Interviewer: How does a small protein grip a site that combines a strand's backbone hydrogen-bonding groups, greasy side chains and positive charges? The target is a histidine phosphatase family protein from Phyllobacteriaceae.

Its sequence is: MLREGGQVVLVNEAYSLATGRHASEDIENCRTQQTLSDRGRQQAGKMGALFYARSAPVELVLTSKHCRAQETASIAFRDSKIEVFEPLNELSADEELQAHQIEATISRIQEYGGSGNLIMVSHPSNIAALTGVTPRPGEAIVVMPADNKLTIAARITFN

The starting 88-residue minibinder is: GYYRLFLFDFKFSKDEFDNIKLSLKVDKDKLIATVTVDPDGFSITFELNLEAYGIKPDDDFEVEAYLEKDKDGDILLGLRIKKDDDDN

This is the structural model for those sequences.
């Protein structure tokens, strides 16, 4: 499946340190945000080994704007084209914005027709809303579009 | 006939390969493959939804797994799923 390309893979942020909340968190400034732990950076490196194999090409990496997601993406997919796709951000508490994030992400998946794999790096709440399952840190979930929702083809965990 | 499918490739260092354990099981509609590398206890678990790959609960099928080391030290985890054409 990954070997043939053309798959869409949702990737959860890798293991991070923080249980704390940042009252002054600024989405535009990584210095104000939580980052990956050393364990998370190791995990992201091992995720890269899965996709760096010659027979599992990565066409494009879309990531949340949150720095934990961007760091996960840059470590795991360092040789790939990485772009921010804001619908992958943590889900908004506003129901209308949340619905837009979900719809935009599903639409992006439905229109993808590239020959390599499309990677989408996001967060537990976003991935849970898309798939119905809450991912573990660094978990990869291979999805297929089915009407206006996603079917899980595979789950890959790195322990 | 049969249809064979490689599902994934994996890279392990030469030292990691000497300590690999592979486990396969089918649980309802899922194929679960676990690769464990000692001594650091690293593991990767694959949980495949068989219906997503066209394998129905009533189908007869066989799963064959293998590990292969190439000359660069990379490890290939391959899975073959063999299904009868006519259900005979």
């Amino acid at each position: 499946m990954l070997r043939e390309g053309g798959q869409v893979v949702l990737v959860n942020e890798a293991y991070s340190l923080a249980t704390g909340r940042h009252a002054s968190e600024d989405i535009e400034n990584c210095r104000t945000q939580q980052t990956l732990s050393d364990r998370g950076r190791q995990q992201a490196g091992k995720m890269g080994a899965l996709f760096y194999a010659r027979s599992a090409p990565v066409e494009l990496v879309l990531t949340s704007k949150h720095c934990r997601a961007q760091e996960t993406a840059s470590i795991a997919f360092r040789d790939s084209k990485i772009e921010v796709f804001e619908p992958l951000n943590e889900l908004s508490a506003d129901e209308e914005l949340q619905a837009h994030q979900i719809e935009a992400t599903i639409s992006r998946i439905q229109e993808y027709g590239g020959s390599g794999n499309l990677i989408m790096v996001s967060h537990p709440s976003n991935i849970a809303a898309l798939t119905g399952v809450t991912p573990r840190p660094g978990e990869a979930i291979v999805v297929m579009p089915a009407d206006n929702k996603l079917t899980i083809a595979a789950r890959i965990t790195f322990n | 006939g049969y249809y064979r499918l490689f599902l994934f490739d994996f890279k392990f260092s030469k030292d990691e390969f000497d300590n690999i354990k592979l486990s396969l099981k089918v649980d309802k509609d899922k194929l679960i493959a676990t690769v464990t590398v000692d001594p650091d206890g690293f593991s990767i678990t694959f949980e495949l939804n068989l219906e997503a790959y066209g394998i129905k609960p009533d189908d007869d099928f066989e799963v064959e797994a293998y590990l292969e080391k190439d000359k660069d030290g990379d490890i290939l985890l391959g899975l073959r799923i063999k299904k009868d054409d006519d259900d005979n």

Designer: Every structure and outcome here is computed, with no measurement behind it. The binder's fourth strand pairs with the target's last strand: binder S43, T45, E47 and N49 make backbone hydrogen bonds to target N159, T157, R155 and A153.

Interviewer: Does L7E+L48I send binding up, down or leave it flat?

Designer: Up, as predicted, making this mutant the current lead. On the first strand, binder position 7 trades light contact with target M1 and R3 for a brush with S55. Position 48 still grazes target A153 and A154. Such faint contacts don't explain the gain.

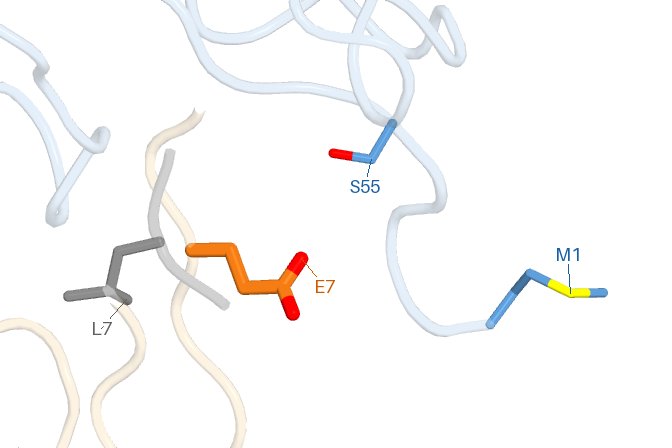
L7E near target M1 and S55, with the old side chain gray, the new one orange and target residues blue. These views use one predicted model apiece and draw its polar contacts as dashes; a bond that most other predictions lack is treated as absent in the text.

Interviewer: Is F10M+F42I+L76F harmful or helpful?

Designer: Neither in the model, so the lead stands. Binder M10 and I42 still rest on target L50 and K46, and F76 adds target Y52 to its R54 contact. These hydrophobic swaps seem tolerated.

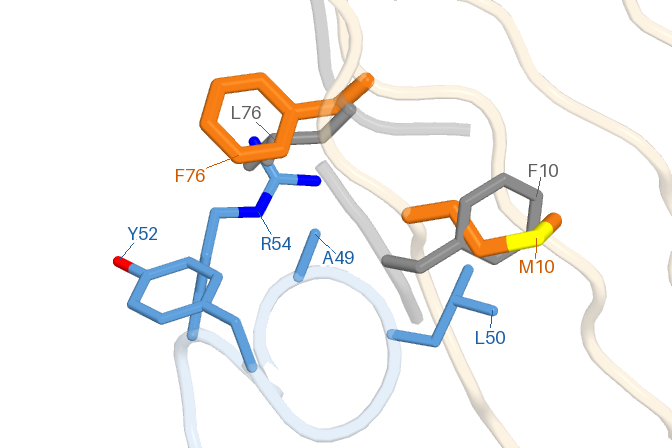
F10M and L76F with target A49, L50, Y52 and R54.

Interviewer: How does F10Y+S43L+A52L look?

Designer: Poor; predicted binding deteriorates. Binder position 10 moves from target L50 to A49, while L43 keeps its backbone bond. In the binder's loop, L52 additionally reaches target T151, but binder N49 loses its hydrogen bond to the target's I152 backbone.

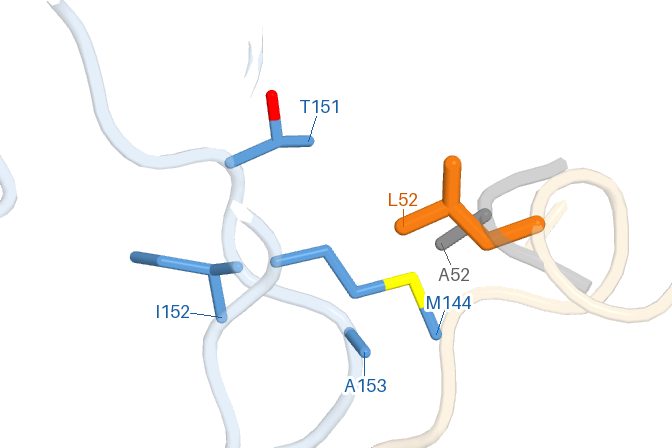
A52L with target T151, I152 and A153.

Interviewer: Up, down or flat for F8D+I32T+I44V+A52V?

Designer: Down, by prediction. Binder position 8 gives up packing against target I156, and binder Y53 leaves target M144 and A153. Both valines keep the old contacts, and position 32 has no steady partner. Lost aromatic packing is a plausible cause.

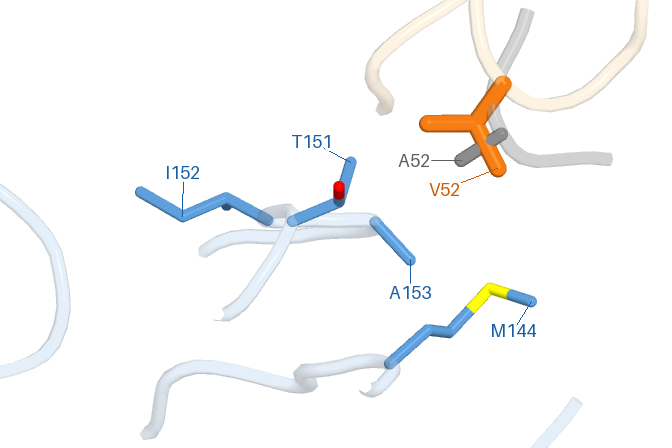
A52V with target M144 and A153.

Interviewer: Does A52K+Y53M help or harm the complex?

Designer: It is predicted to harm it badly. Binder K52 only skims target A153, where alanine nestles, and M53 abandons target M144 and A153 for M1. Binder N49 again loses its bond to target I152. This nonpolar patch seems to suit the original small and aromatic pair.

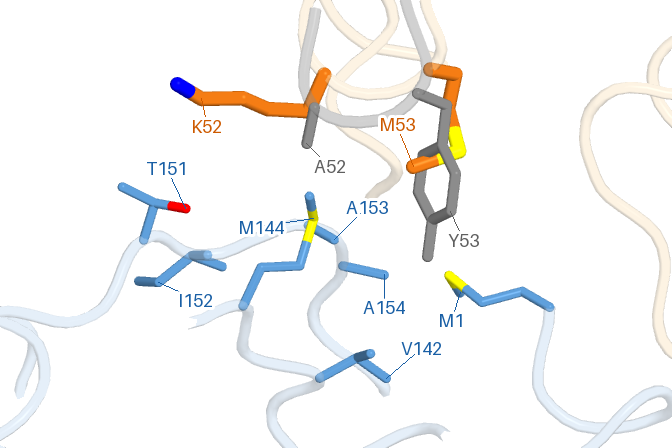
A52K and Y53M with target M1, M144 and A153.

Interviewer: What is the outlook for D9E+F46L+E62K?

Designer: Promising: modelled binding improves, and this becomes the current lead. Binder D9 lies against target A53, whereas the longer glutamate reaches target R54 and forms a salt bridge. Binder L46 keeps target I156 but loses L50, and K62 has no steady contact. The bridge may contribute, though it isn't tested alone.

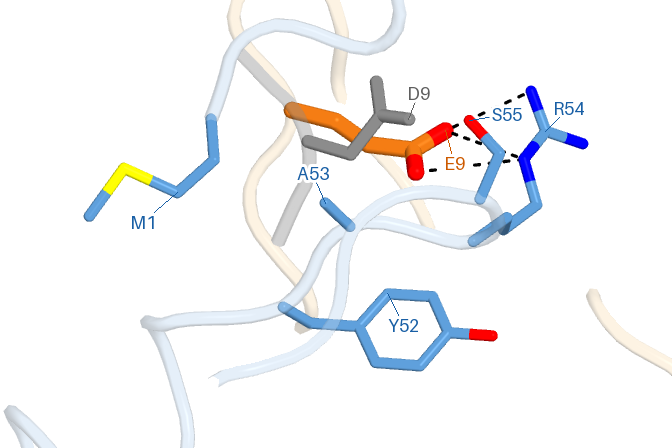
D9E with target A53, R54 and S55.

Interviewer: Which way does binding go with L5K+L76S?

Designer: Far down in the prediction, with no reliable placement of the binder. In the lead, L5 has no steady partner, while L76, on the sixth strand, leans on target R54. Losing hydrophobic bulk might undermine that contact or the fold.

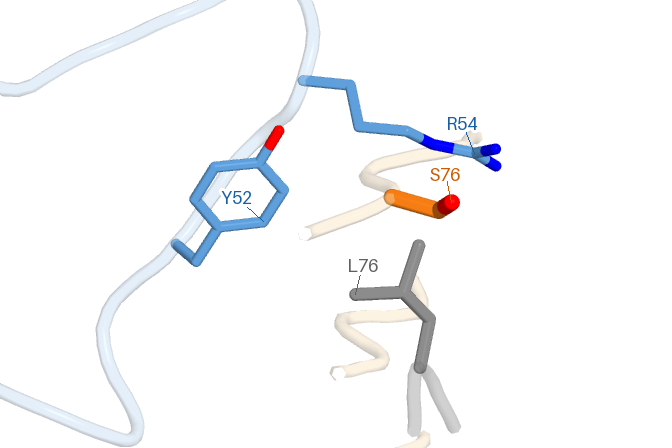
L76S overlaid on the earlier design's pose, with target Y52 and R54.

Interviewer: Is F8L+A52L helpful or harmful?

Designer: Harmful, the model says. Binder position 8 shifts from target A154 to L50, and binder R4 nears the like-charged target R3. Binder L52 again reaches target T151 as the N49 bond to target I152 disappears, suggesting that bulk displaces this loop.

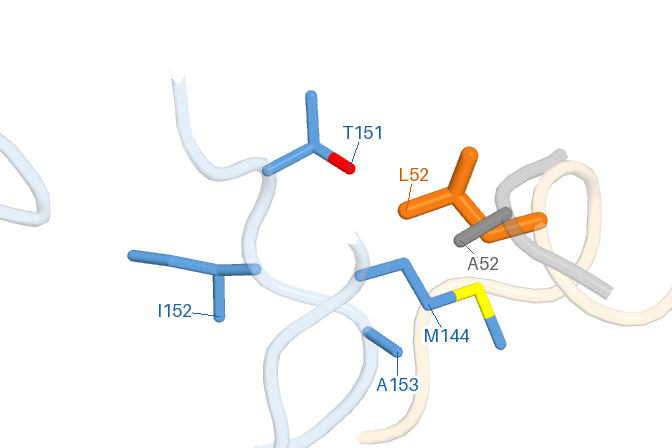
A52L beside target T151, I152 and A153.

Interviewer: How does V35I+D38L+I81L+D84K look?

Designer: Promising, with better predicted binding, so it takes the lead. These third- and sixth-strand positions have no lasting target contact before or after. Binder E9 gains a hydrogen bond to the target's R54 backbone, but any link is indirect.

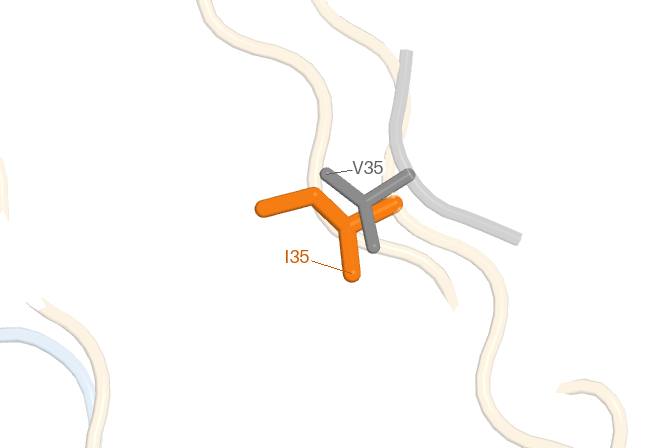
V35I, with no target residue close enough to draw.

Interviewer: Up, down or flat with P57K+A65T+I75P?

Designer: Flat, as computed, and it isn't kept. None of these positions engages the target. Binder D40 loses its salt bridge to target K46, apparently at little cost.

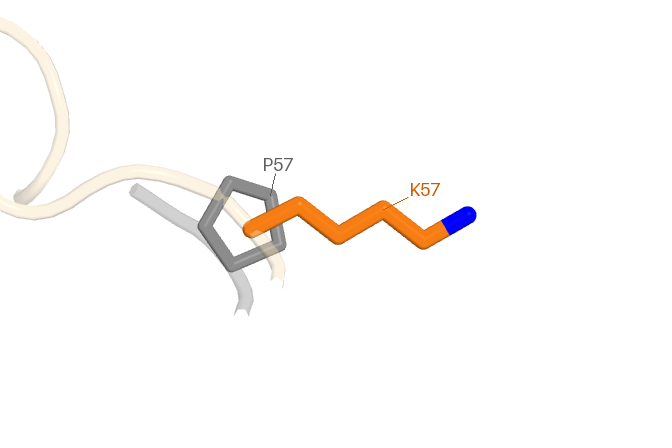
P57K, with no target residue nearby.

Interviewer: Does L5Q+E7D+F42A harm or help?

Designer: It harms predicted binding. Binder F42 spans target K46, F158 and N159, whereas alanine meets L50 in a shifted pose. Binder Q5 touches only lightly, D7 has no steady contact, and E9 lets go of target R54. Removing the ring may remove an anchor.

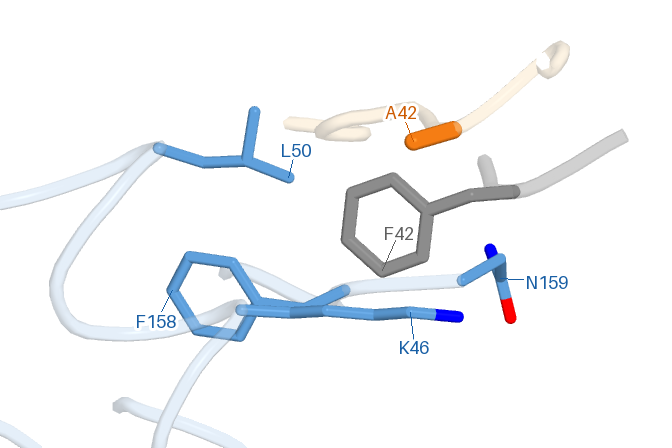
F42A with target K46, L50, F158 and N159.

Interviewer: What are the prospects for R4L+F6T+D40T?

Designer: Good: expected binding improves, and this is now the current lead. Binder positions 4 and 6 stop grazing target L2, and T6 brushes target Q7. Position 40 gives up its salt bridge to target K46. The contacts leave the gain unexplained.

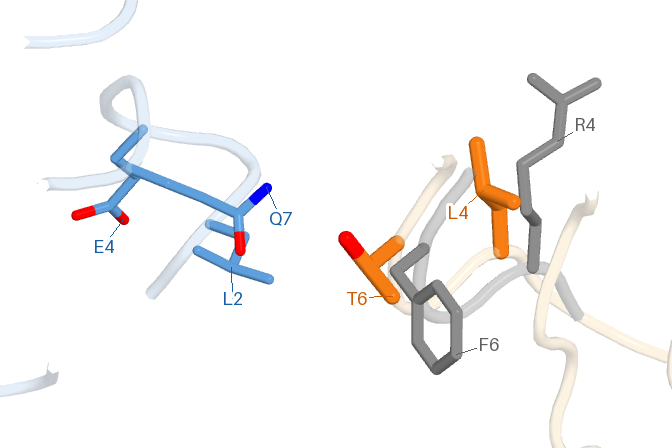
R4L and F6T with target L2, E4 and Q7.

Interviewer: Does E51L+K82F move binding up or down?

Designer: The prediction is flat, so the lead stays. Neither the loop position, 51, nor the strand position, 82, holds the target before or after.

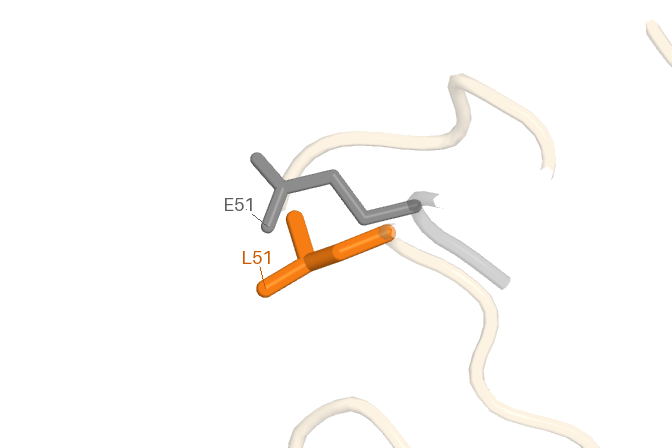
E51L, with no target residue within drawing range.

Interviewer: Helpful or harmful: S13F+I75P?

Designer: Roughly neutral in the model, and not carried forward. Neither position gains a partner. Binder R80 approaches the like-charged target R54 without an evident penalty.

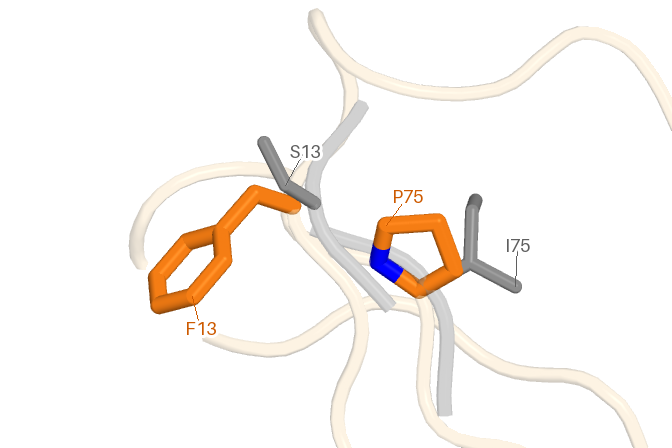
S13F and I75P, with no target residue nearby.

Interviewer: How does Y3K+E68K look?

Designer: Unremarkable, with predicted binding about the same and the lead unchanged. Binder K3 picks up target M1, while binder positions 68 and 9 both lose salt bridges to target R54. Either those bridges matter little or something compensates.

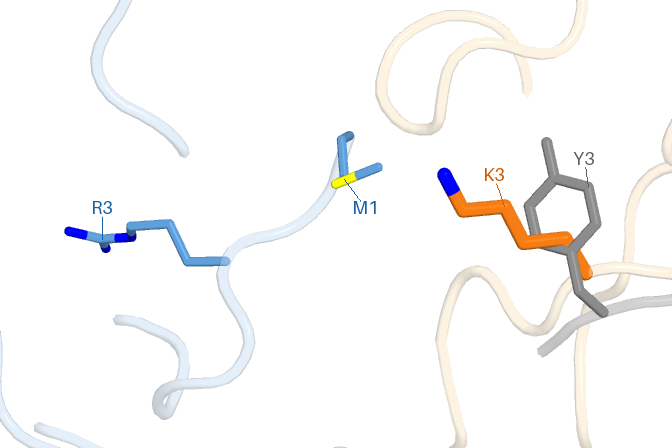
Y3K with target M1 and R3.

Interviewer: Up, down or flat for F42Q+L46Y+N49Q?

Designer: Down, by prediction. The pose shifts, and polar binder Q42 scarcely reaches target K46 and N159. Binder Q49 keeps its backbone pairing but loses the bond to target I152. Binder Y46 stays on target I156, while binder F8 and F10 lose packing and E9 its salt bridge. No single change can be blamed.

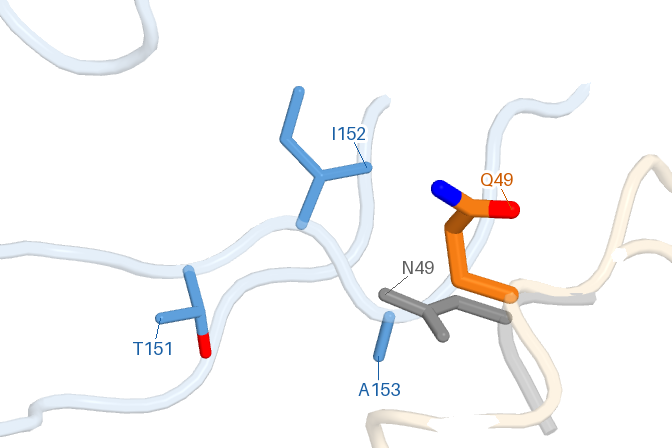
N49Q with target T151, I152 and A153.

Interviewer: Is S43R+L76F harmful or helpful?

Designer: Neither, as modelled, so it isn't kept. Binder R43 still bonds to target N159 through its backbone, which needs no particular side chain. Binder F76 again adds target Y52 without clear benefit.

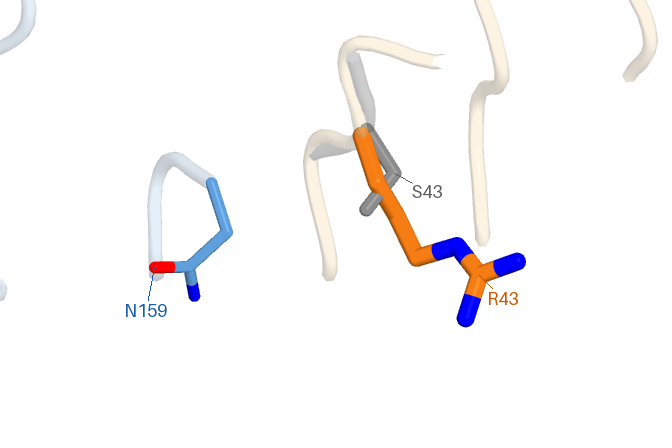
S43R with target N159.

Interviewer: Which design comes out best overall?

Designer: The one combining L7E+L48I, D9E+F46L+E62K, V35I+D38L+I81L+D84K and R4L+F6T+D40T. It is predicted to bind far better than the start, with a confidently modelled interface.

Its sequence is: GYYLLTEFEFKFSKDEFDNIKLSLKVDKDKLIATITVLPTGFSITLEINLEAYGIKPDDDFKVEAYLEKDKDGDILLGLRLKKKDDDN

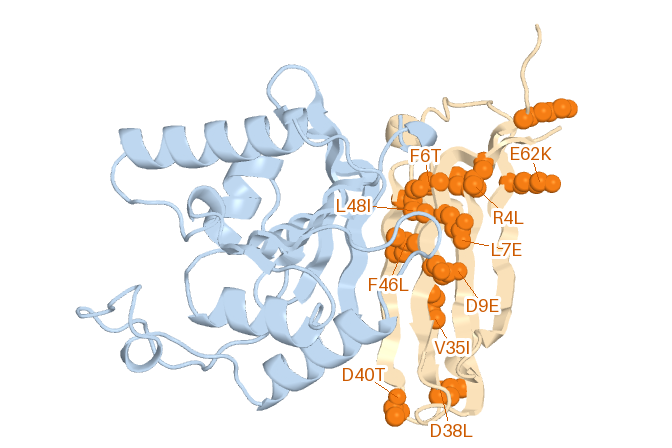
The final complex, with the target pale blue, the binder pale orange and side chains differing from the start as orange spheres.

Interviewer: So what does this target want from a binder?

Designer: The predictions favor a strand paired through binder positions 43, 45, 47 and 49, flanked by hydrophobic side chains. Binder F42 and I44 cover target F158, binder L46 and F8 cover target I156, and binder F10 covers target L50. At the strand's end, they favor asparagine at 49 for the target's I152 backbone, alanine at 52 against target A153, and tyrosine at 53, which lies on target M144 and hydrogen-bonds to target Q7. Binder E9, E68 and L76 surround target R54, although the salt bridges appear dispensable.

Mutants that enlarge position 52, replace F8, or put small or polar residues at 42 or 76 all fare worse in the predictions. Those changes always come with others, so avoiding them is an inference.